Interviewer: What is the target, and where is the site?

Designer: It is a sugar ABC transporter permease from Nostocales, possibly just one domain of it. A helical minibinder of 79 residues lies across several of its strands and a long adjoining loop.

Interviewer: Here is the target sequence: MASNVKLTITFVDPTLDNEEKDEEVKKLLAQMKDLDEVEAVERVVIPNAPEGSKSVTGWVIAQLMTFVKPENVKQLWGFLSDRLGNKVIELEAEANGKKIKIKASSRQELEAAVNAVQELLKPE

And here is the starting binder: SDEEYLEALRERLGLSDNQYDAVRNFHVLIKHNEEEEARETLELFREAVEEHPDDEEFRQVLEVAEEMFEAYLERKRQQ

Predicted complex (target, then binder):
């Protein structure tokens, strides 16, 4: 089935250095690997080449990618809100050829983001 | 198994932790048939190699990713 949601989670908290962000990603990865709601979860490690820049500065290491069945999105979001509600993160969700990027720095913002993600799941 | 394949690749090429994770991430994209994102990721690897031509860390990852992508396209062509 080609309707899985691809969700990318990036730790963008300016109070965390790269080592601290890496530890947060590893911790979240370990927790998500145990979830039945998640089809796959992996660290994202790609060259760090910010848009509009011709300079590559190492690797992106503060990012995690996951694939979730549409029916499990709400339950996954409950898990994310409980663990990440006090973190500054950026979420990118892609489904049905549509993409949305959301920055959340509170539980309220993260919980509100689920509505936008569920709009991606509606058939055209 | 995919894990055995990736570990054998790590050992054969002497990949660093970041190189291994990058290769593993790319393999996941192929496994989930994310062709467009795989192409975009290859482009990023190529840009990194172009900017840092003496850096084996990026070059090795690009070489492996291109090989994986070519094999992936061949499998799709035969379906």

How should we read the comparisons?

Designer: Every structure and every effect on binding is a computed estimate, not a measurement. Each variant is compared with the template, the best design so far.

Interviewer: Does A22Y/L44Y favour or disfavour binding?

Designer: It is predicted to do neither, so the template stays. In helix 2, binder residue 22 trades target V45 and W59 for V60 and a hydrogen bond to the V56 backbone. In helix 3, residue 44 keeps target P47 and adds V56. The binder shifts, and gains and losses may cancel.

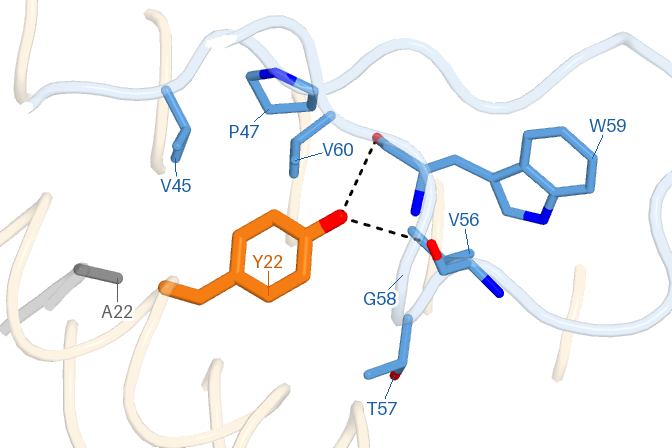
A22Y is shown near target V56, W59 and V60, with the old side chain gray, the new one orange and target residues blue. Throughout, dashed lines are the polar contacts of just the one model drawn; only those that persist from model to model count as bonds in the text.

Interviewer: Does V28K/E51F hold the target more tightly?

Designer: Seemingly not; its predicted grip loosens. No reliable placement emerges. Lysine puts a charge where valine meets target E42 and the nonpolar M65 and F67, while phenylalanine replaces a glutamate that hydrogen-bonds to the target's V56 backbone. Either could hurt.

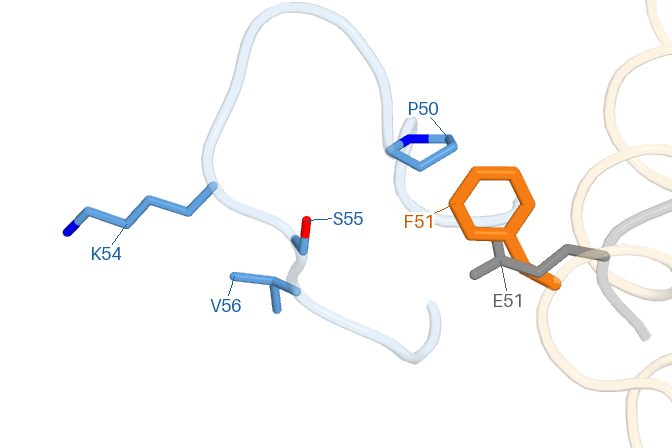
E51F is shown beside target S55 and V56.

Interviewer: Would E34D/E51K make the binder better?

Designer: Probably not; it looks worse, and its pose is uncertain. The binder's loop residue E34 forms a salt bridge with target K6, which the shorter aspartate may struggle to reach. Position 51's hydrogen bond is again at risk.

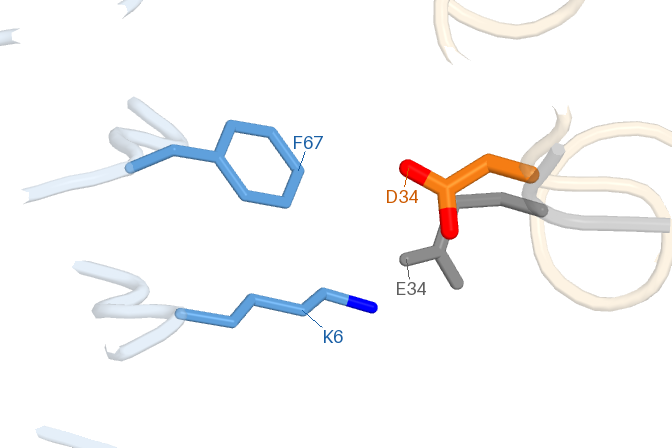
E34D appears with target K6 and F67.

Interviewer: Judge N25Y/V28K: does binding drop?

Designer: Yes, predicted binding drops, with no dependable pose. Binder N25, in helix 2, only grazes target residues 43 to 46 and M65. Tyrosine may be too bulky there, though the lysine could equally be responsible.

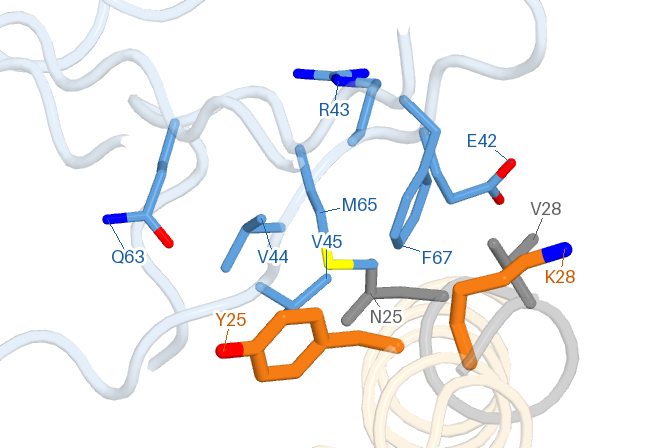
N25Y/V28K is drawn with target E42, V44, M65 and F67.

Interviewer: Is N18V/N25I/H32L/L44Y a downgrade?

Designer: Yes, a predicted downgrade. In the template, binder N18, H32 and L44 rest against target W59, F67 and P47 respectively. The variant cannot be placed reliably, so contacts single out no cause.

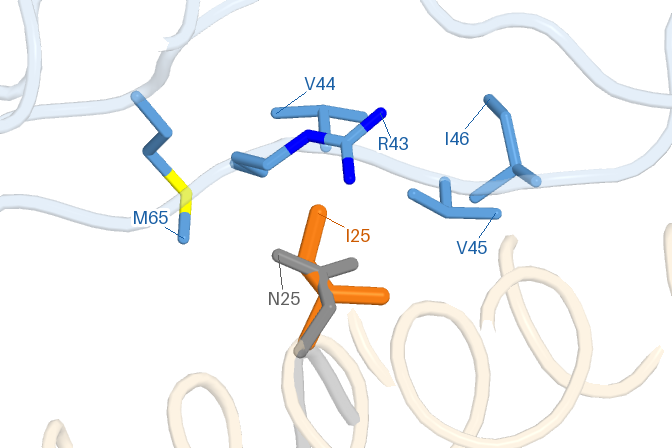
N25I, laid onto the template's pose, is shown near target V44, V45 and M65.

Interviewer: Does N25E/E51L improve binding?

Designer: No, computed binding declines, and the pose is unresolved. Glutamate may bury a charge near target V44 and M65, and leucine's side chain cannot hydrogen-bond to target V56.

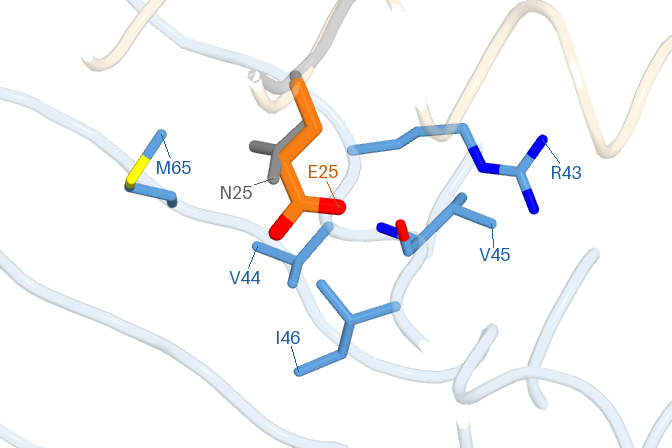
N25E, overlaid on the template's pose, appears beside target R43, V44 and M65.

Interviewer: How does N25K/E34W/E51I/E57V bear on binding?

Designer: It is predicted to disfavour it. There is no trustworthy pose, but the substitutions remove the glutamates that pair with target K6 and hydrogen-bond to V56 and W59, which plausibly costs polar anchoring.

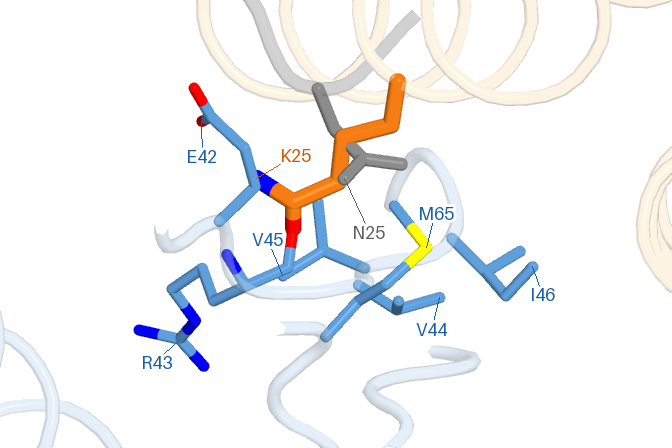
N25K is shown with target E42, R43 and M65.

Interviewer: Does V28M/E34R hold on more tightly?

Designer: Seemingly yes, by a large predicted margin, and it becomes the template. Methionine keeps valine's contacts with target E42, M65 and F67 and also reaches A40 and V41. Arginine stays against target F67 and swaps the K6 salt bridge for one with E94, despite sitting near the positive K6. Fuller packing and the new pairing may both help; their shares cannot be separated.

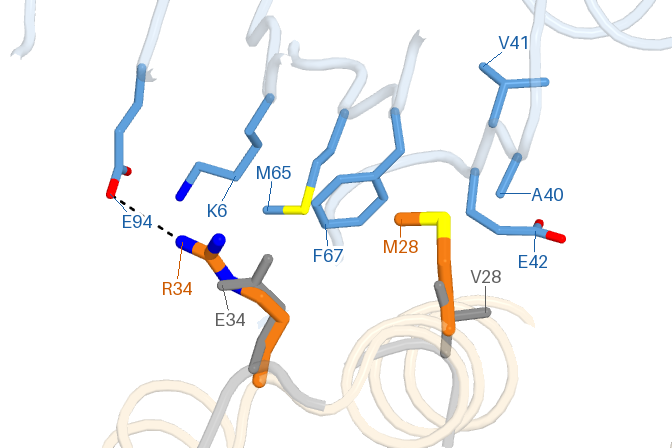
V28M/E34R is drawn with target K6, A40, V41, F67 and E94.

Interviewer: Would D21N/A22Y/R24M/E57R make a better binder?

Designer: Probably not; it looks far worse and finds no clear pose. Binder D21 and R24, in helix 2, form salt bridges with target R43 and E42. Neutralising both, while disturbing position 57's hydrogen bond to target W59, may remove too much.

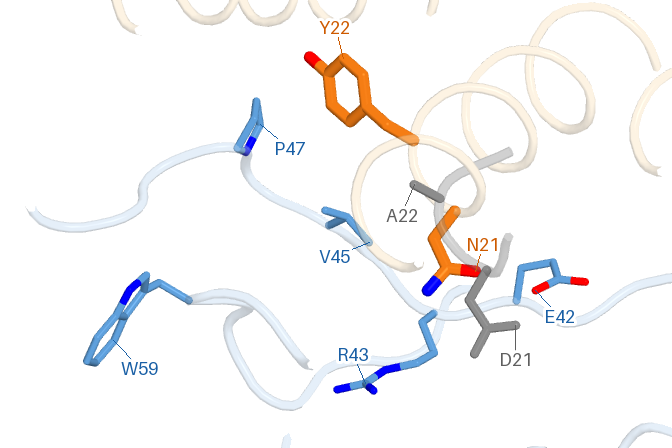
D21N/A22Y appears near target R43, V45 and W59.

Interviewer: Does binding drop with M28F/A48L?

Designer: Yes, it is predicted to drop steeply. Phenylalanine touches the same target residues as methionine, while leucine in helix 3 leaves target P47 for G58 and W59. Binder F45 also loses target P47, and binder D21 and A22 lose target V45. The added bulk may disturb the loop's fit.

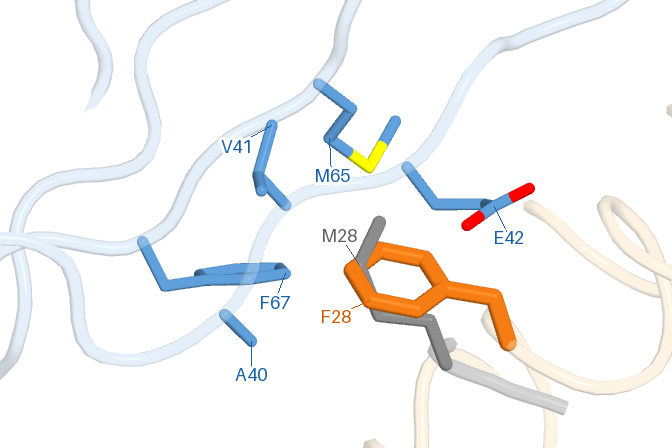
M28F is shown against target A40, E42, M65 and F67.

Interviewer: Should R34Q/L44I count as a downgrade?

Designer: Yes, as modelled. Isoleucine keeps target P47 and glutamine keeps target F67, but the salt bridge to E94 disappears. That seems the likelier cost.

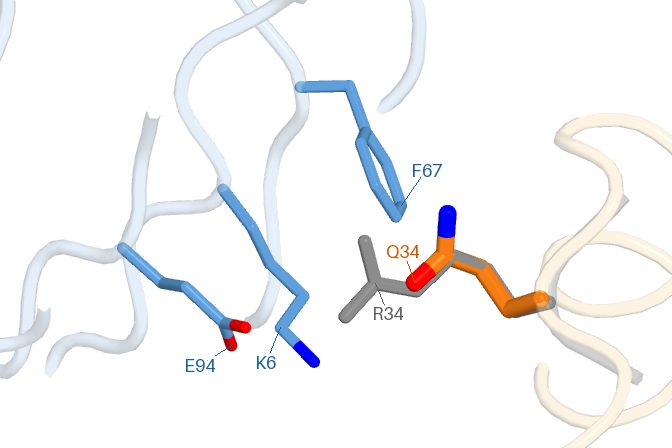
R34Q is drawn with target K6, F67 and E94.

Interviewer: Is binding improved in F45W/E57Q?

Designer: No, predicted binding declines sharply. Tryptophan in helix 3 adds target V45 to its P47 contact. Glutamine in helix 4 still touches target W59 but loses the hydrogen bond, and binder D21 loses its salt bridge with target R43. The extra packing apparently cannot compensate.

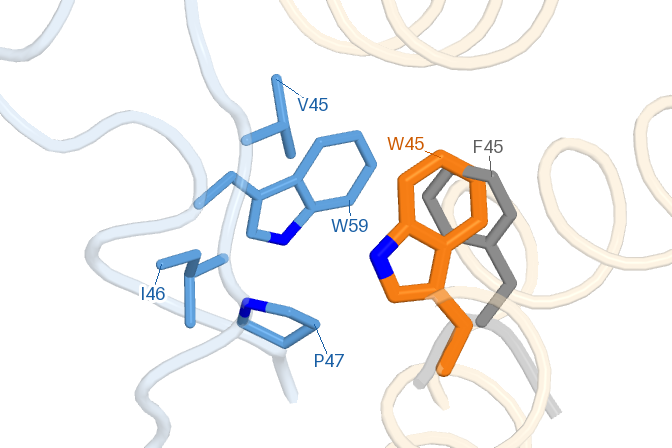
F45W appears beside target V45, P47 and W59.

Interviewer: Does N18E/R34M/E37Q/F58Y favour binding or disfavour it?

Designer: It strongly disfavours it in the prediction, leaving the placement uncertain. Neutral residues at binder positions 34 and 37 cannot keep the salt bridges to target E94 and K6, and glutamate replaces an asparagine bonded to target R43. The tyrosine's own effect is unknown.

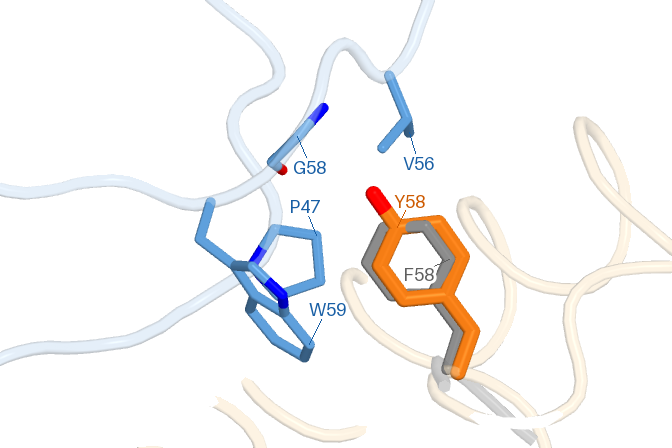
F58Y, laid onto the template's pose, is shown near target P47, G58 and W59.

Interviewer: Does N25S/R34L/F45V/F58S grip more tightly?

Designer: Seemingly not; the modelled grip loosens. The binder shifts, and serine gains a hydrogen bond to the target's V45 backbone. However, leucine gives up the bridge to target E94, and shrinking both phenylalanines sacrifices packing around target P47, probably outweighing that gain.

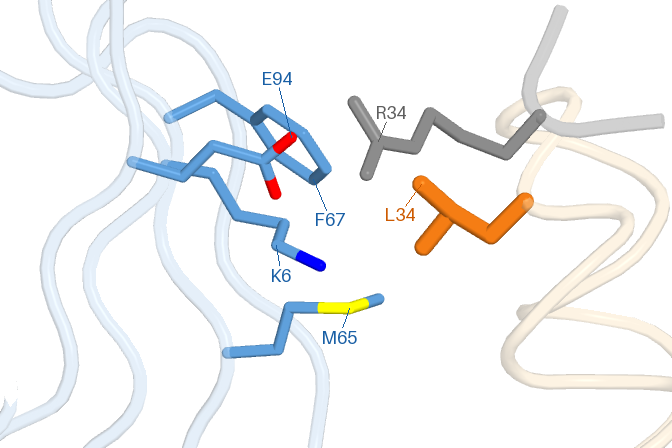
R34L is drawn with target K6, M65, F67 and E94.

Interviewer: Would N18Q/Y20D/L44E/E51A be better?

Designer: Probably not; it looks worse. Glutamine keeps target W59 but loses the R43 hydrogen bond. Glutamate only skims target P47, a nonpolar surface likely better suited to leucine, and alanine lets go of target S55 and V56. Binder position 20 makes no lasting contact either way.

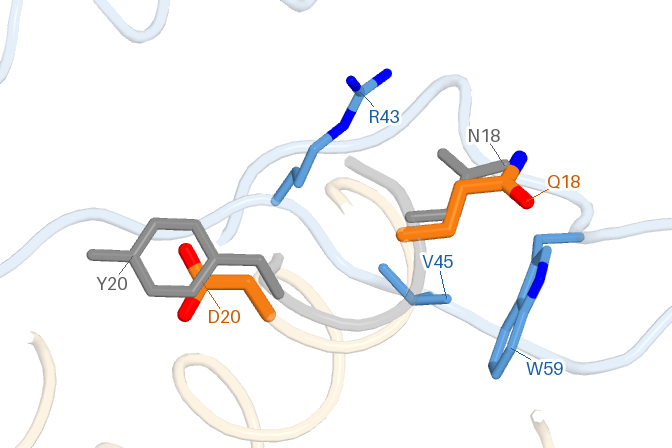
N18Q/Y20D is shown with target R43, V45 and W59.

Interviewer: Judge E37D/T41H/D54G/F58Y: does binding drop?

Designer: No, predicted binding climbs greatly, and this becomes the template. Tyrosine in helix 4 keeps target P47 and W59, adds T57 and hydrogen-bonds to the G58 backbone. In helix 3, histidine settles against target I46, which threonine hardly reaches, and aspartate retains the K6 salt bridge. The loop glycine makes no steady contact. The new contacts may explain the gain, but no substitution is isolated, and F58Y also occurs in a much poorer variant.

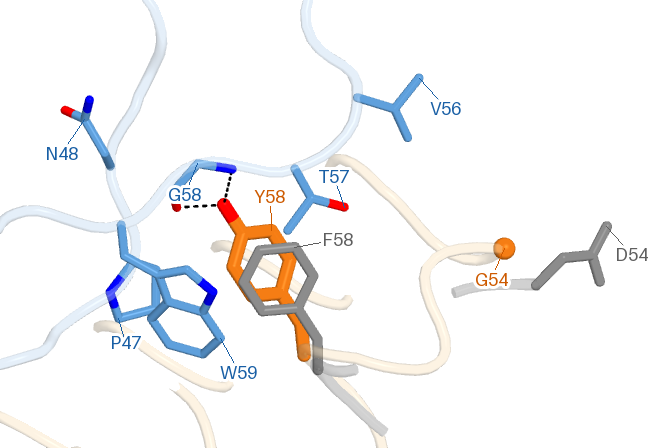
F58Y/D54G appears with target P47, T57, G58 and W59.

Interviewer: Is R24H/H52V a downgrade from that template?

Designer: Yes, a computed downgrade. Histidine at 24 offers target E42 a hydrogen bond in place of arginine's salt bridge and packing. Binder loop position 52 only brushes target V56 before and after, so losing arginine probably matters more.

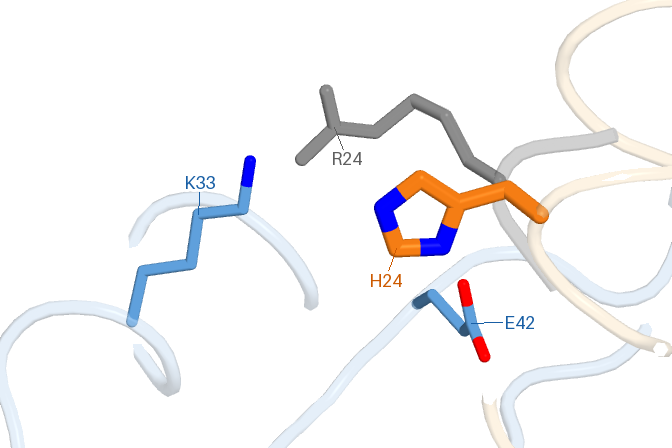
R24H is shown near target K33 and E42.

Interviewer: Does A22W/E57L improve binding?

Designer: No, predicted binding declines a great deal. Binder residue 22 moves from target V45 to P47, leucine loses hold of target W59, and the binder shifts, taking its H41 off target I46. Since a large residue at 22 is tolerated in A22Y/L44Y, bulk alone may not explain this.

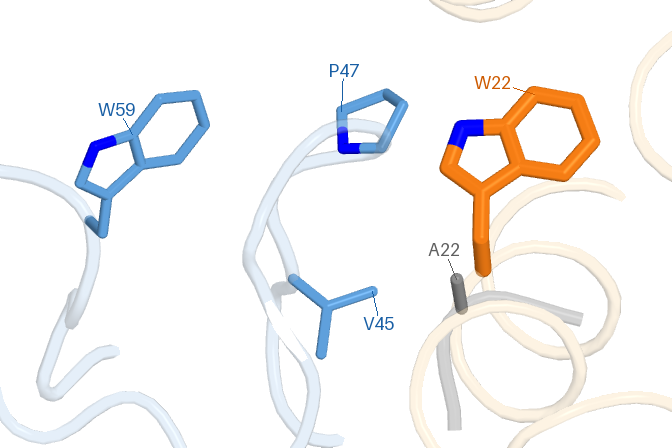
A22W is drawn with target V45, P47 and W59.

Interviewer: Which design comes out best overall?

Designer: The one carrying V28M/E34R/E37D/T41H/D54G/F58Y. It is predicted to bind far better than the start, with a confidently modelled interface.

Its sequence is: SDEEYLEALRERLGLSDNQYDAVRNFHMLIKHNREEDAREHLELFREAVEEHPGDEEYRQVLEVAEEMFEAYLERKRQQ

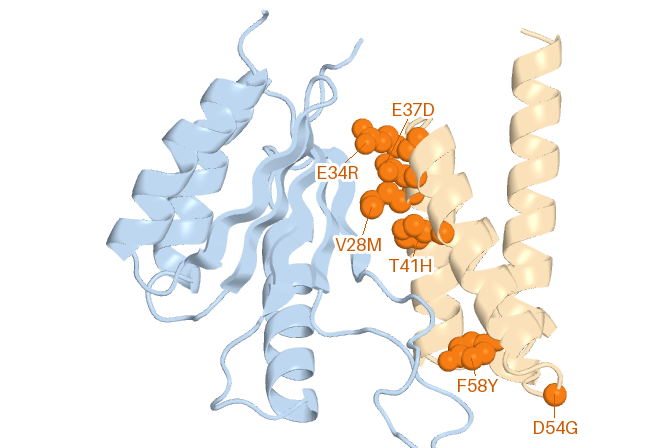
The final complex shows the target in pale blue and the binder in pale orange, with side chains that differ from the start as orange spheres.

Interviewer: So what does this target want from a binder?

Designer: On the strands, the predictions favour flexible nonpolar packing, with binder M28, helped by L29 and H32, covering the patch around target M65 and F67. Around it they favour complementary charges: binder D21, R24, R34 and D37 pair with target R43, E42, E94 and K6 respectively.

Along the target's loop, they favour rings and hydrogen bonds. Binder H41 meets target I46, binder F45 and Y58 meet target P47 and W59, and the tyrosine also bonds to the loop's backbone. Binder E57 hydrogen-bonds to target W59, and a small residue at binder position 48 fits against target P47.

Variants that neutralise those charges, put lysine at 28, enlarge 28 and 48 together, shrink the aromatics, or replace binder N25, E51 or E57 all fare worse. Because the substitutions always come in groups, these are cautions rather than rules for single positions.